Swapping side chains on a nanobody against a redoxin domain

A cysteine set in a helix, between an asparagine and a threonine, was the landmark of this site on the target, a redoxin domain-containing protein. Every structure and binding outcome described here was predicted by computer, and none was measured.

Target: MEVKGLYWLKDNYIKPYDIDEGKRIIMCGVPGAFTENCTYEHLPGFVSKLDKLKELGIDKVVFVSVNDAYVMWTWNKMHGHKDIDSVSDPIAEFAKSKKKDLDWGKTFGVRSSRYAYLWENGKIVKEFKDPYIDGVIKEL

Starting nanobody: EVQLVESGGGLVQAGGSLGLSCSASGLTVSDSINGWYRQAPGKQREFVARINTDGDTTYADTVKGRFTISRDNAKNTVYLQMNSLKPEDTAVYYCSSFGEADISYWGQGTLVTVSS

Residues are numbered sequentially along each chain, without an antibody numbering scheme. All swaps were in the binder, and each mutant was built on the best design so far, called the parent sequence.

1. Versus the parent sequence, N52W with T57I was predicted to bind worse. In the binder's CDR2 loop, Asn52 had hydrogen-bonded to the backbone of target Lys129, and the backbone of Thr57 to target Lys138. The mutant could not be placed reliably. Tryptophan may have been too bulky to replace a small amide.

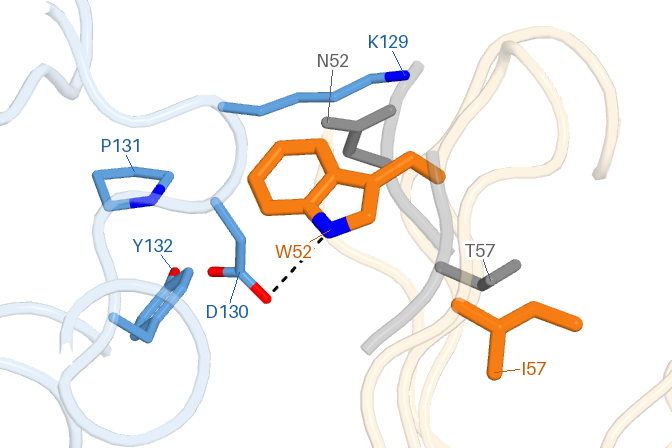
N52W and T57I near target Lys129, Asp130 and Tyr132, with old side chains gray, new ones orange and target residues blue. Only one of the repeated predictions is pictured each time, with dashes for its possible hydrogen bonds; the text follows the consensus of the predictions, so the two can differ.

2. For R50K with A101L, predicted binding went down. Binder Arg50, in CDR2, had formed a salt bridge with target Asp130 and rested on Tyr132, while Ala101, in CDR3, lay against target Trp104 and Phe108. No dependable pose emerged. Lysine kept the charge but lacked arginine's flat tip, and leucine may have crowded the aromatic rings.

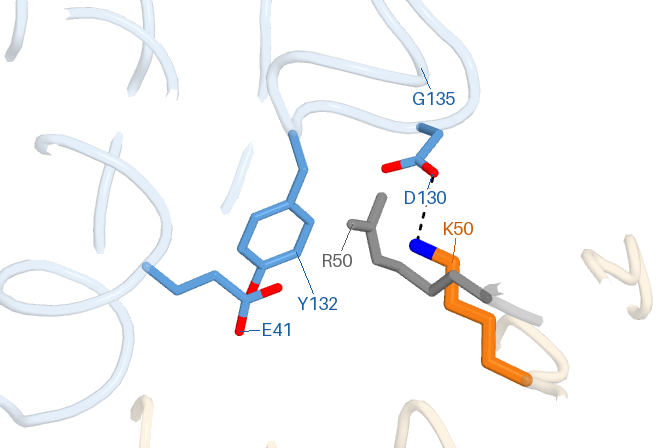
R50K beside target Glu41, Asp130 and Tyr132.

3. With T57D and F98Y in place, predicted binding stayed about level. Binder Asp57 kept the hydrogen bond to target Lys138, as suited a bond made through the backbone. In CDR3, Tyr98 still touched target Asn37 but lost the contact Phe98 had made with Tyr132, and binder Arg50 stopped packing against target Asp130. The parent sequence was retained.

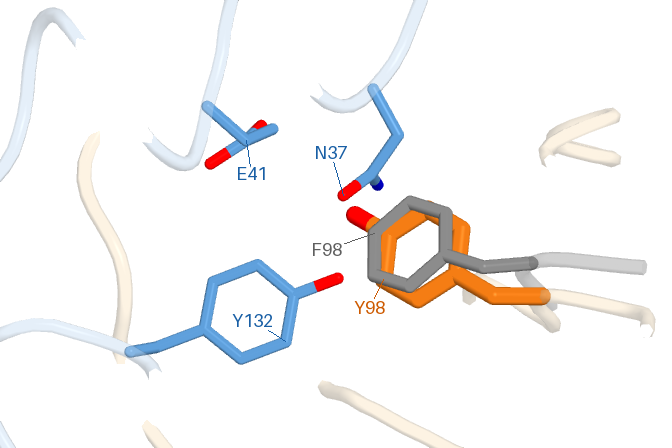
F98Y with target Asn37, Glu41 and Tyr132.

4. Compared with the parent sequence, the CDR3 pair E100W and D102K bound worse in the prediction. Binder Glu100 had no steady partner, but Asp102 had hydrogen-bonded to target Thr35 and the backbone of Asn37 and Cys38, and formed a salt bridge with Arg114. The mutant's position was uncertain, plausibly because lysine brought a positive charge toward that arginine.

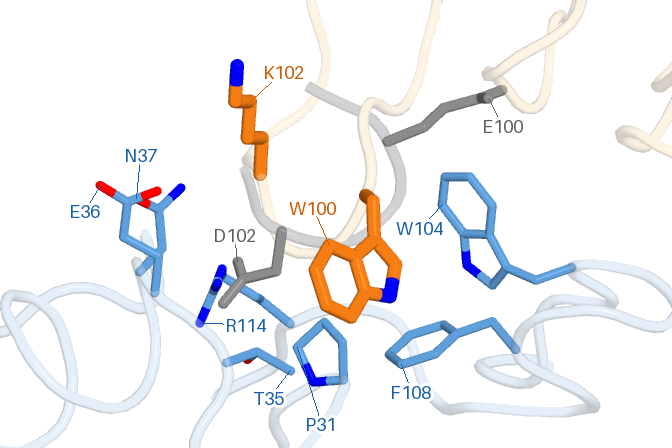
D102K and E100W near target Thr35, Asn37, Trp104 and Arg114.

5. For R50Y with D56P, both in CDR2, expected binding dropped. Binder Arg50 had paired with target Asp130, and Asp56 had leaned on target Lys129. No trustworthy pose was found. Tyrosine could not supply a salt bridge, and proline may have strained the loop.

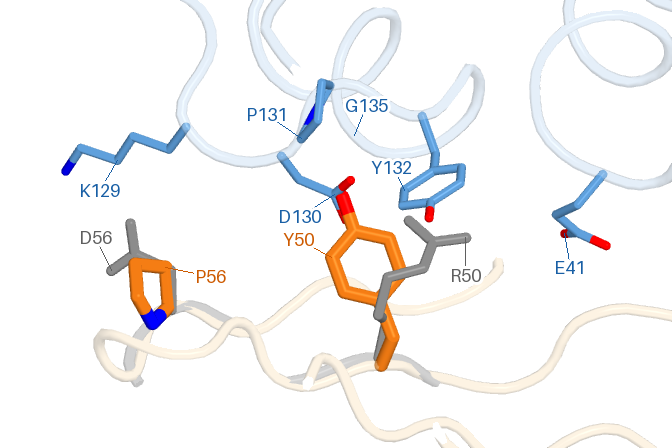
R50Y and D56P, laid onto the earlier design's pose, near target Glu41, Lys129, Asp130 and Tyr132.

6. With T58N and S104V in place, modelled binding fell. Binder Thr58, in CDR2, had hydrogen-bonded to target Asp130 and touched Asp134 and Gly135. Binder Ser104, in CDR3, had rested on target Glu36 and bonded to it through its own backbone. Both swaps removed a hydroxyl, but without a reliable pose the cause remained unclear.

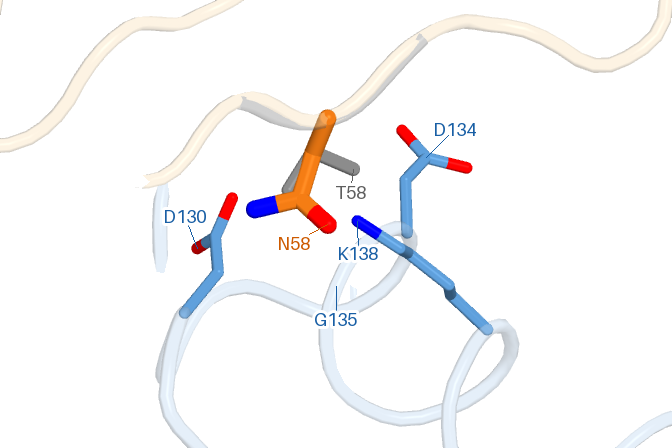
T58N, laid onto the earlier design's pose, near target Asp130, Asp134 and Lys138.

7. Versus the parent sequence, I33T with F98S was predicted to bind far better. Binder Ile33, in CDR1, and Phe98 had both pressed on target Tyr132. Thr33 had no steady contact, and Ser98 only grazed target Asn37. Elsewhere, binder Thr58 gained a hydrogen bond to target Lys138, binder Ser104 gained one to target Asn37, and binder Asp102 reached target Pro31. The smaller side chains may have let the polar groups settle closer. Both swaps were carried forward.

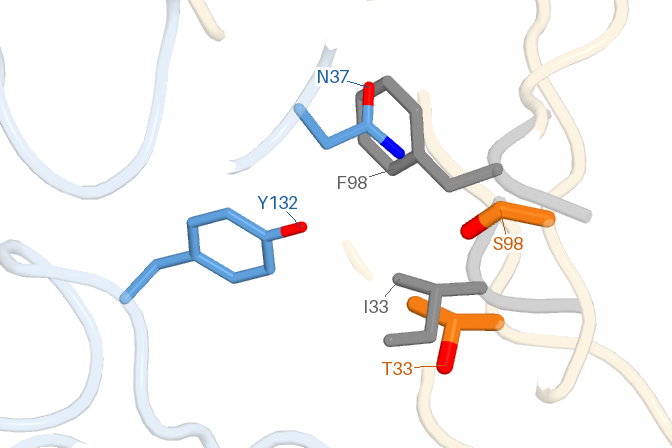
F98S and I33T with target Asn37 and Tyr132.

8. For S98V with D102T, predicted binding went down sharply. Binder Ser98 had only brushed target Asn37, whereas Asp102 had bonded to target Thr35, Asn37, Cys38 and Arg114. The mutant had no convincing pose. Losing the carboxylate seemed the likelier cause, although valine could have contributed.

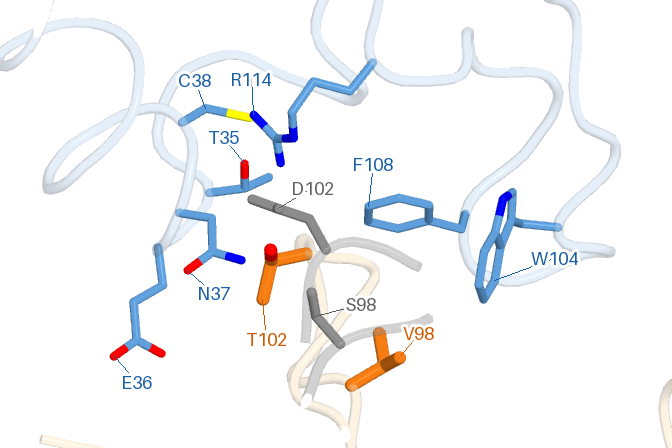
D102T and S98V near target Thr35, Asn37, Cys38 and Arg114.

9. With T57Y and D102G in place, computed binding fell steeply. Binder Thr57 had held target Lys138 through its backbone, which tyrosine could in principle also do. Glycine, however, left no side chain to take over binder Asp102's bonds around target Cys38. That may explain why no firm placement emerged.

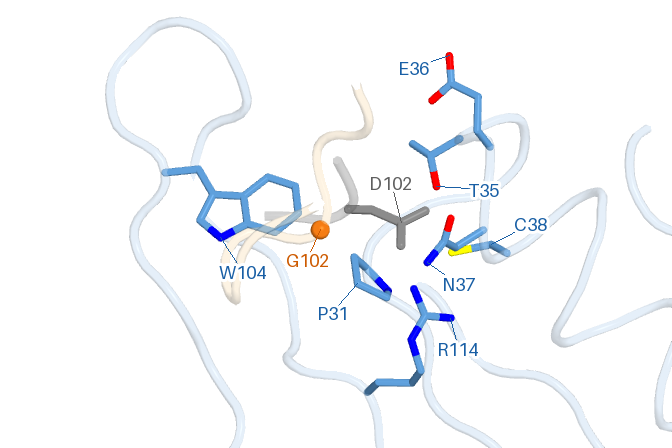
D102G near target Thr35, Asn37, Cys38 and Arg114.

10. Against the parent sequence, T58V with D102G was expected to bind far worse. Binder Val58 lacked threonine's hydrogen bonds to target Asp130 and Lys138 and merely skimmed Glu41, while binder Gly102 only grazed target Pro31 and Thr35. The pose shifted, bringing binder framework residues Tyr37 and Arg45 onto target Tyr40 and breaking binder Arg50's salt bridge with target Asp130. The new contacts apparently could not cover the losses.

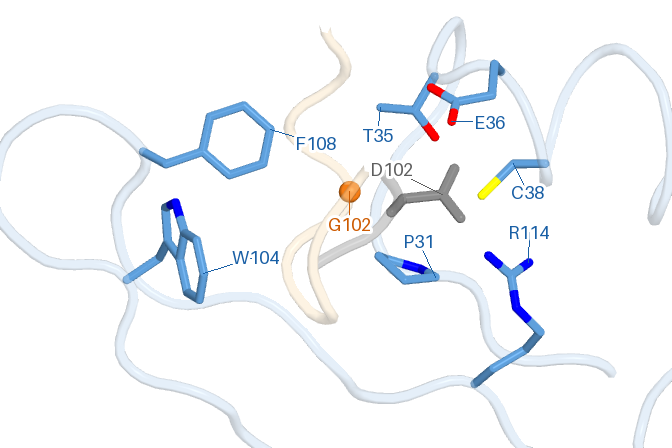
D102G with target Pro31, Thr35, Cys38 and Arg114.

11. For T28I with G99D, predicted binding went up. Neither binder position, 28 in CDR1 or 99 in CDR3, touched the target steadily before or after, so the contacts did not explain the gain. Replacing a flexible glycine might have steadied CDR3. Both swaps joined the parent sequence.

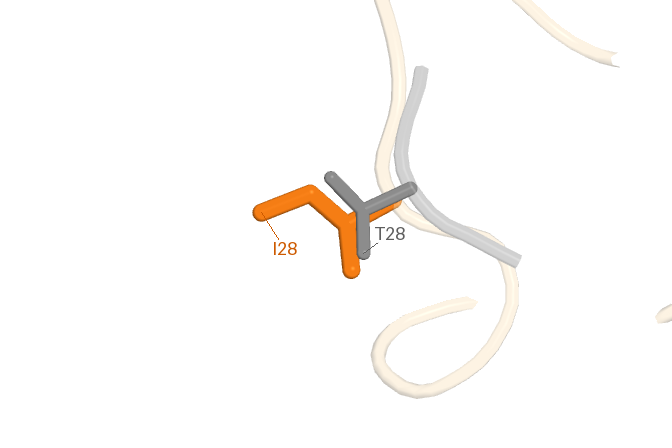
T28I, with no target residue close enough to be drawn.

12. With T58A and D102G in place, modelled binding dropped a long way. Binder Ala58 kept none of threonine's contacts, and Gly102 retained only a light touch on target Pro31 and Thr35. The binder shifted, setting its Tyr37 and Arg45 against target Tyr40 and moving its Phe47 from target Asp134 to Glu41. Losing the polar bonds of both loops together probably cost too much.

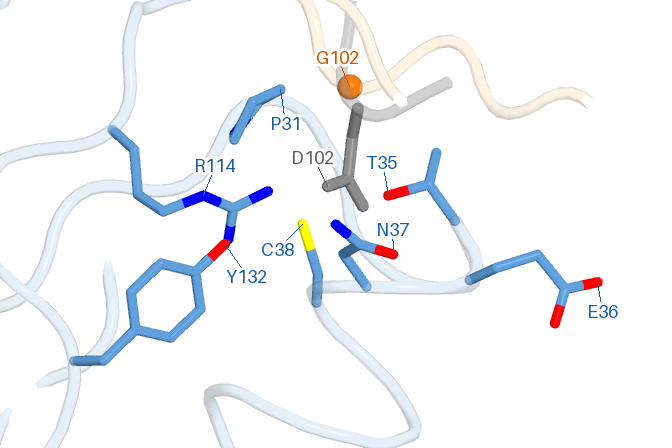
D102G with target Pro31, Thr35, Asn37 and Arg114.

13. Versus the parent sequence, T57Y with D102Q was predicted to bind far worse. No reliable pose remained to show whether binder Tyr57 kept the backbone bond to target Lys138. Glutamine can hydrogen-bond, but it is longer than aspartate and uncharged, so it probably suited target Arg114 and the backbone around Cys38 poorly.

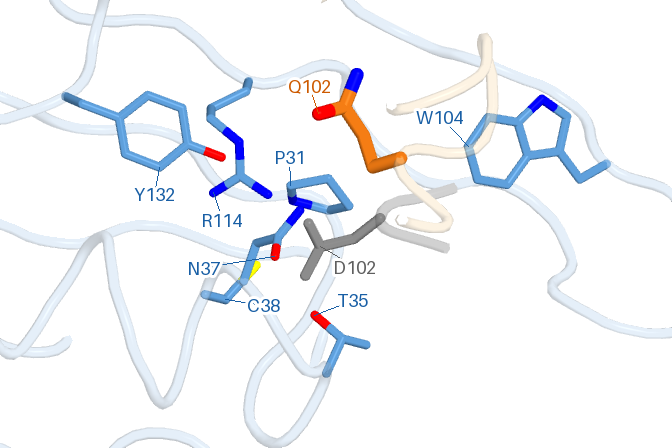
D102Q, laid onto the earlier design's pose, near target Thr35, Asn37, Cys38 and Arg114.

14. For R50Y with A101F, expected binding declined sharply. In this parent sequence, binder Arg50 had formed salt bridges with target Glu41 and Asp130 and lain on Tyr132, while binder Ala101 had touched target Trp104. The mutant could not be positioned with confidence. The lost charge, the added bulk or both may have been responsible.

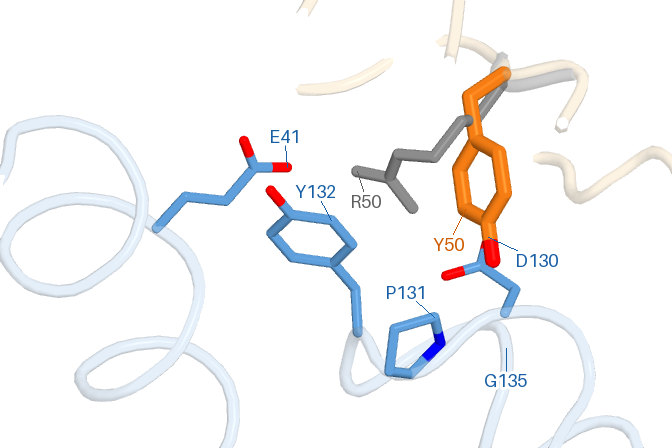
R50Y, laid onto the earlier design's pose, near target Glu41, Asp130 and Tyr132.

15. With T58A and S104T in place, predicted binding rose. Binder Ala58 gave up the hydrogen bonds to target Asp130 and Lys138 and only brushed Glu41. Binder Thr104 packed against target Glu36, where serine had bonded to Asn37. Binder Tyr37 left target Glu41 to hydrogen-bond with Asn37 and rest on Tyr40, and binder Phe47 moved from target Asp134 onto Glu41. Thr58 thus appeared dispensable, pointing to D102G as the likelier problem in mutant 12. Both swaps were kept.

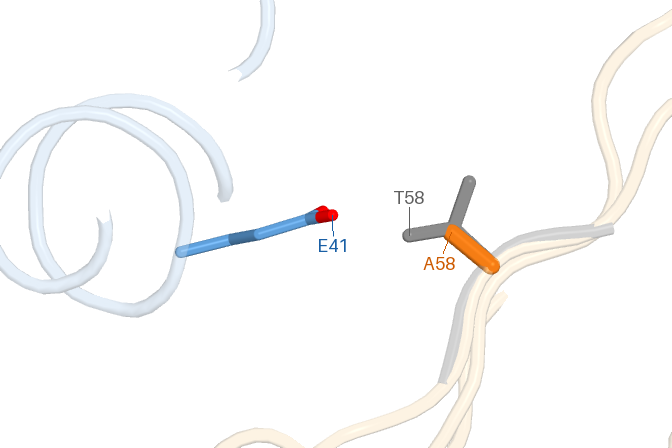
T58A near target Glu41, with the old binder laid onto the new pose.

Mutant 15 was the best design overall, carrying T28I, I33T, T58A, F98S, G99D and S104T. Its interface was modelled with confidence, and it was predicted to bind far better than the starting nanobody.

Final nanobody: EVQLVESGGGLVQAGGSLGLSCSASGLIVSDSTNGWYRQAPGKQREFVARINTDGDTAYADTVKGRFTISRDNAKNTVYLQMNSLKPEDTAVYYCSSSDEADITYWGQGTLVTVSS

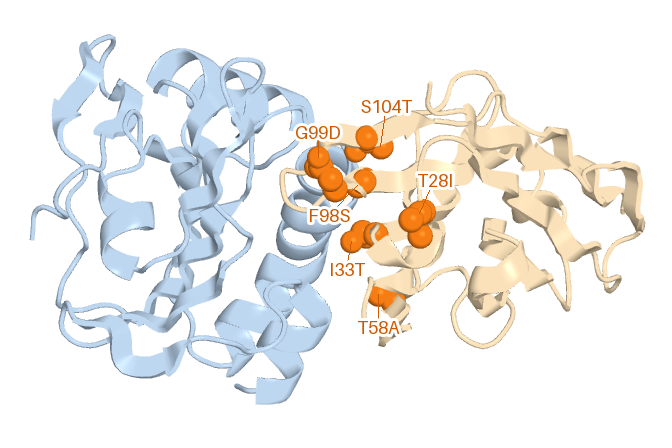
The whole final complex, with the target pale blue, the binder pale orange and side chains that differ from the start as orange spheres.

The predictions favored, above all, aspartate at binder position 102, bonded to target Thr35, Asn37, Arg114 and the backbone from Glu36 to Cys38. They also favored arginine at binder position 50, finally paired with target Glu41 and resting on Tyr132. Binder Ala101 and Ile103 supplied nonpolar cover for target Trp104 and Phe108. Small polar side chains suited binder positions 33, 98 and 104, with Ser98 ultimately hydrogen-bonding to target Asn37, and binder Asp99 came to bond with target Trp104. The framework contributed too: its Tyr37, Arg45 and Phe47 met target Tyr40 and Glu41, while its Asp61 and Lys64 formed salt bridges with target Lys49 and Asp134, respectively.

The predictions disfavored every mutant that replaced binder Asp102 or Arg50 or enlarged Ala101, and they favored dropping the greasy pair Ile33 and Phe98 beside target Tyr132. Because all swaps came in pairs, these preferences for individual positions remained inferences.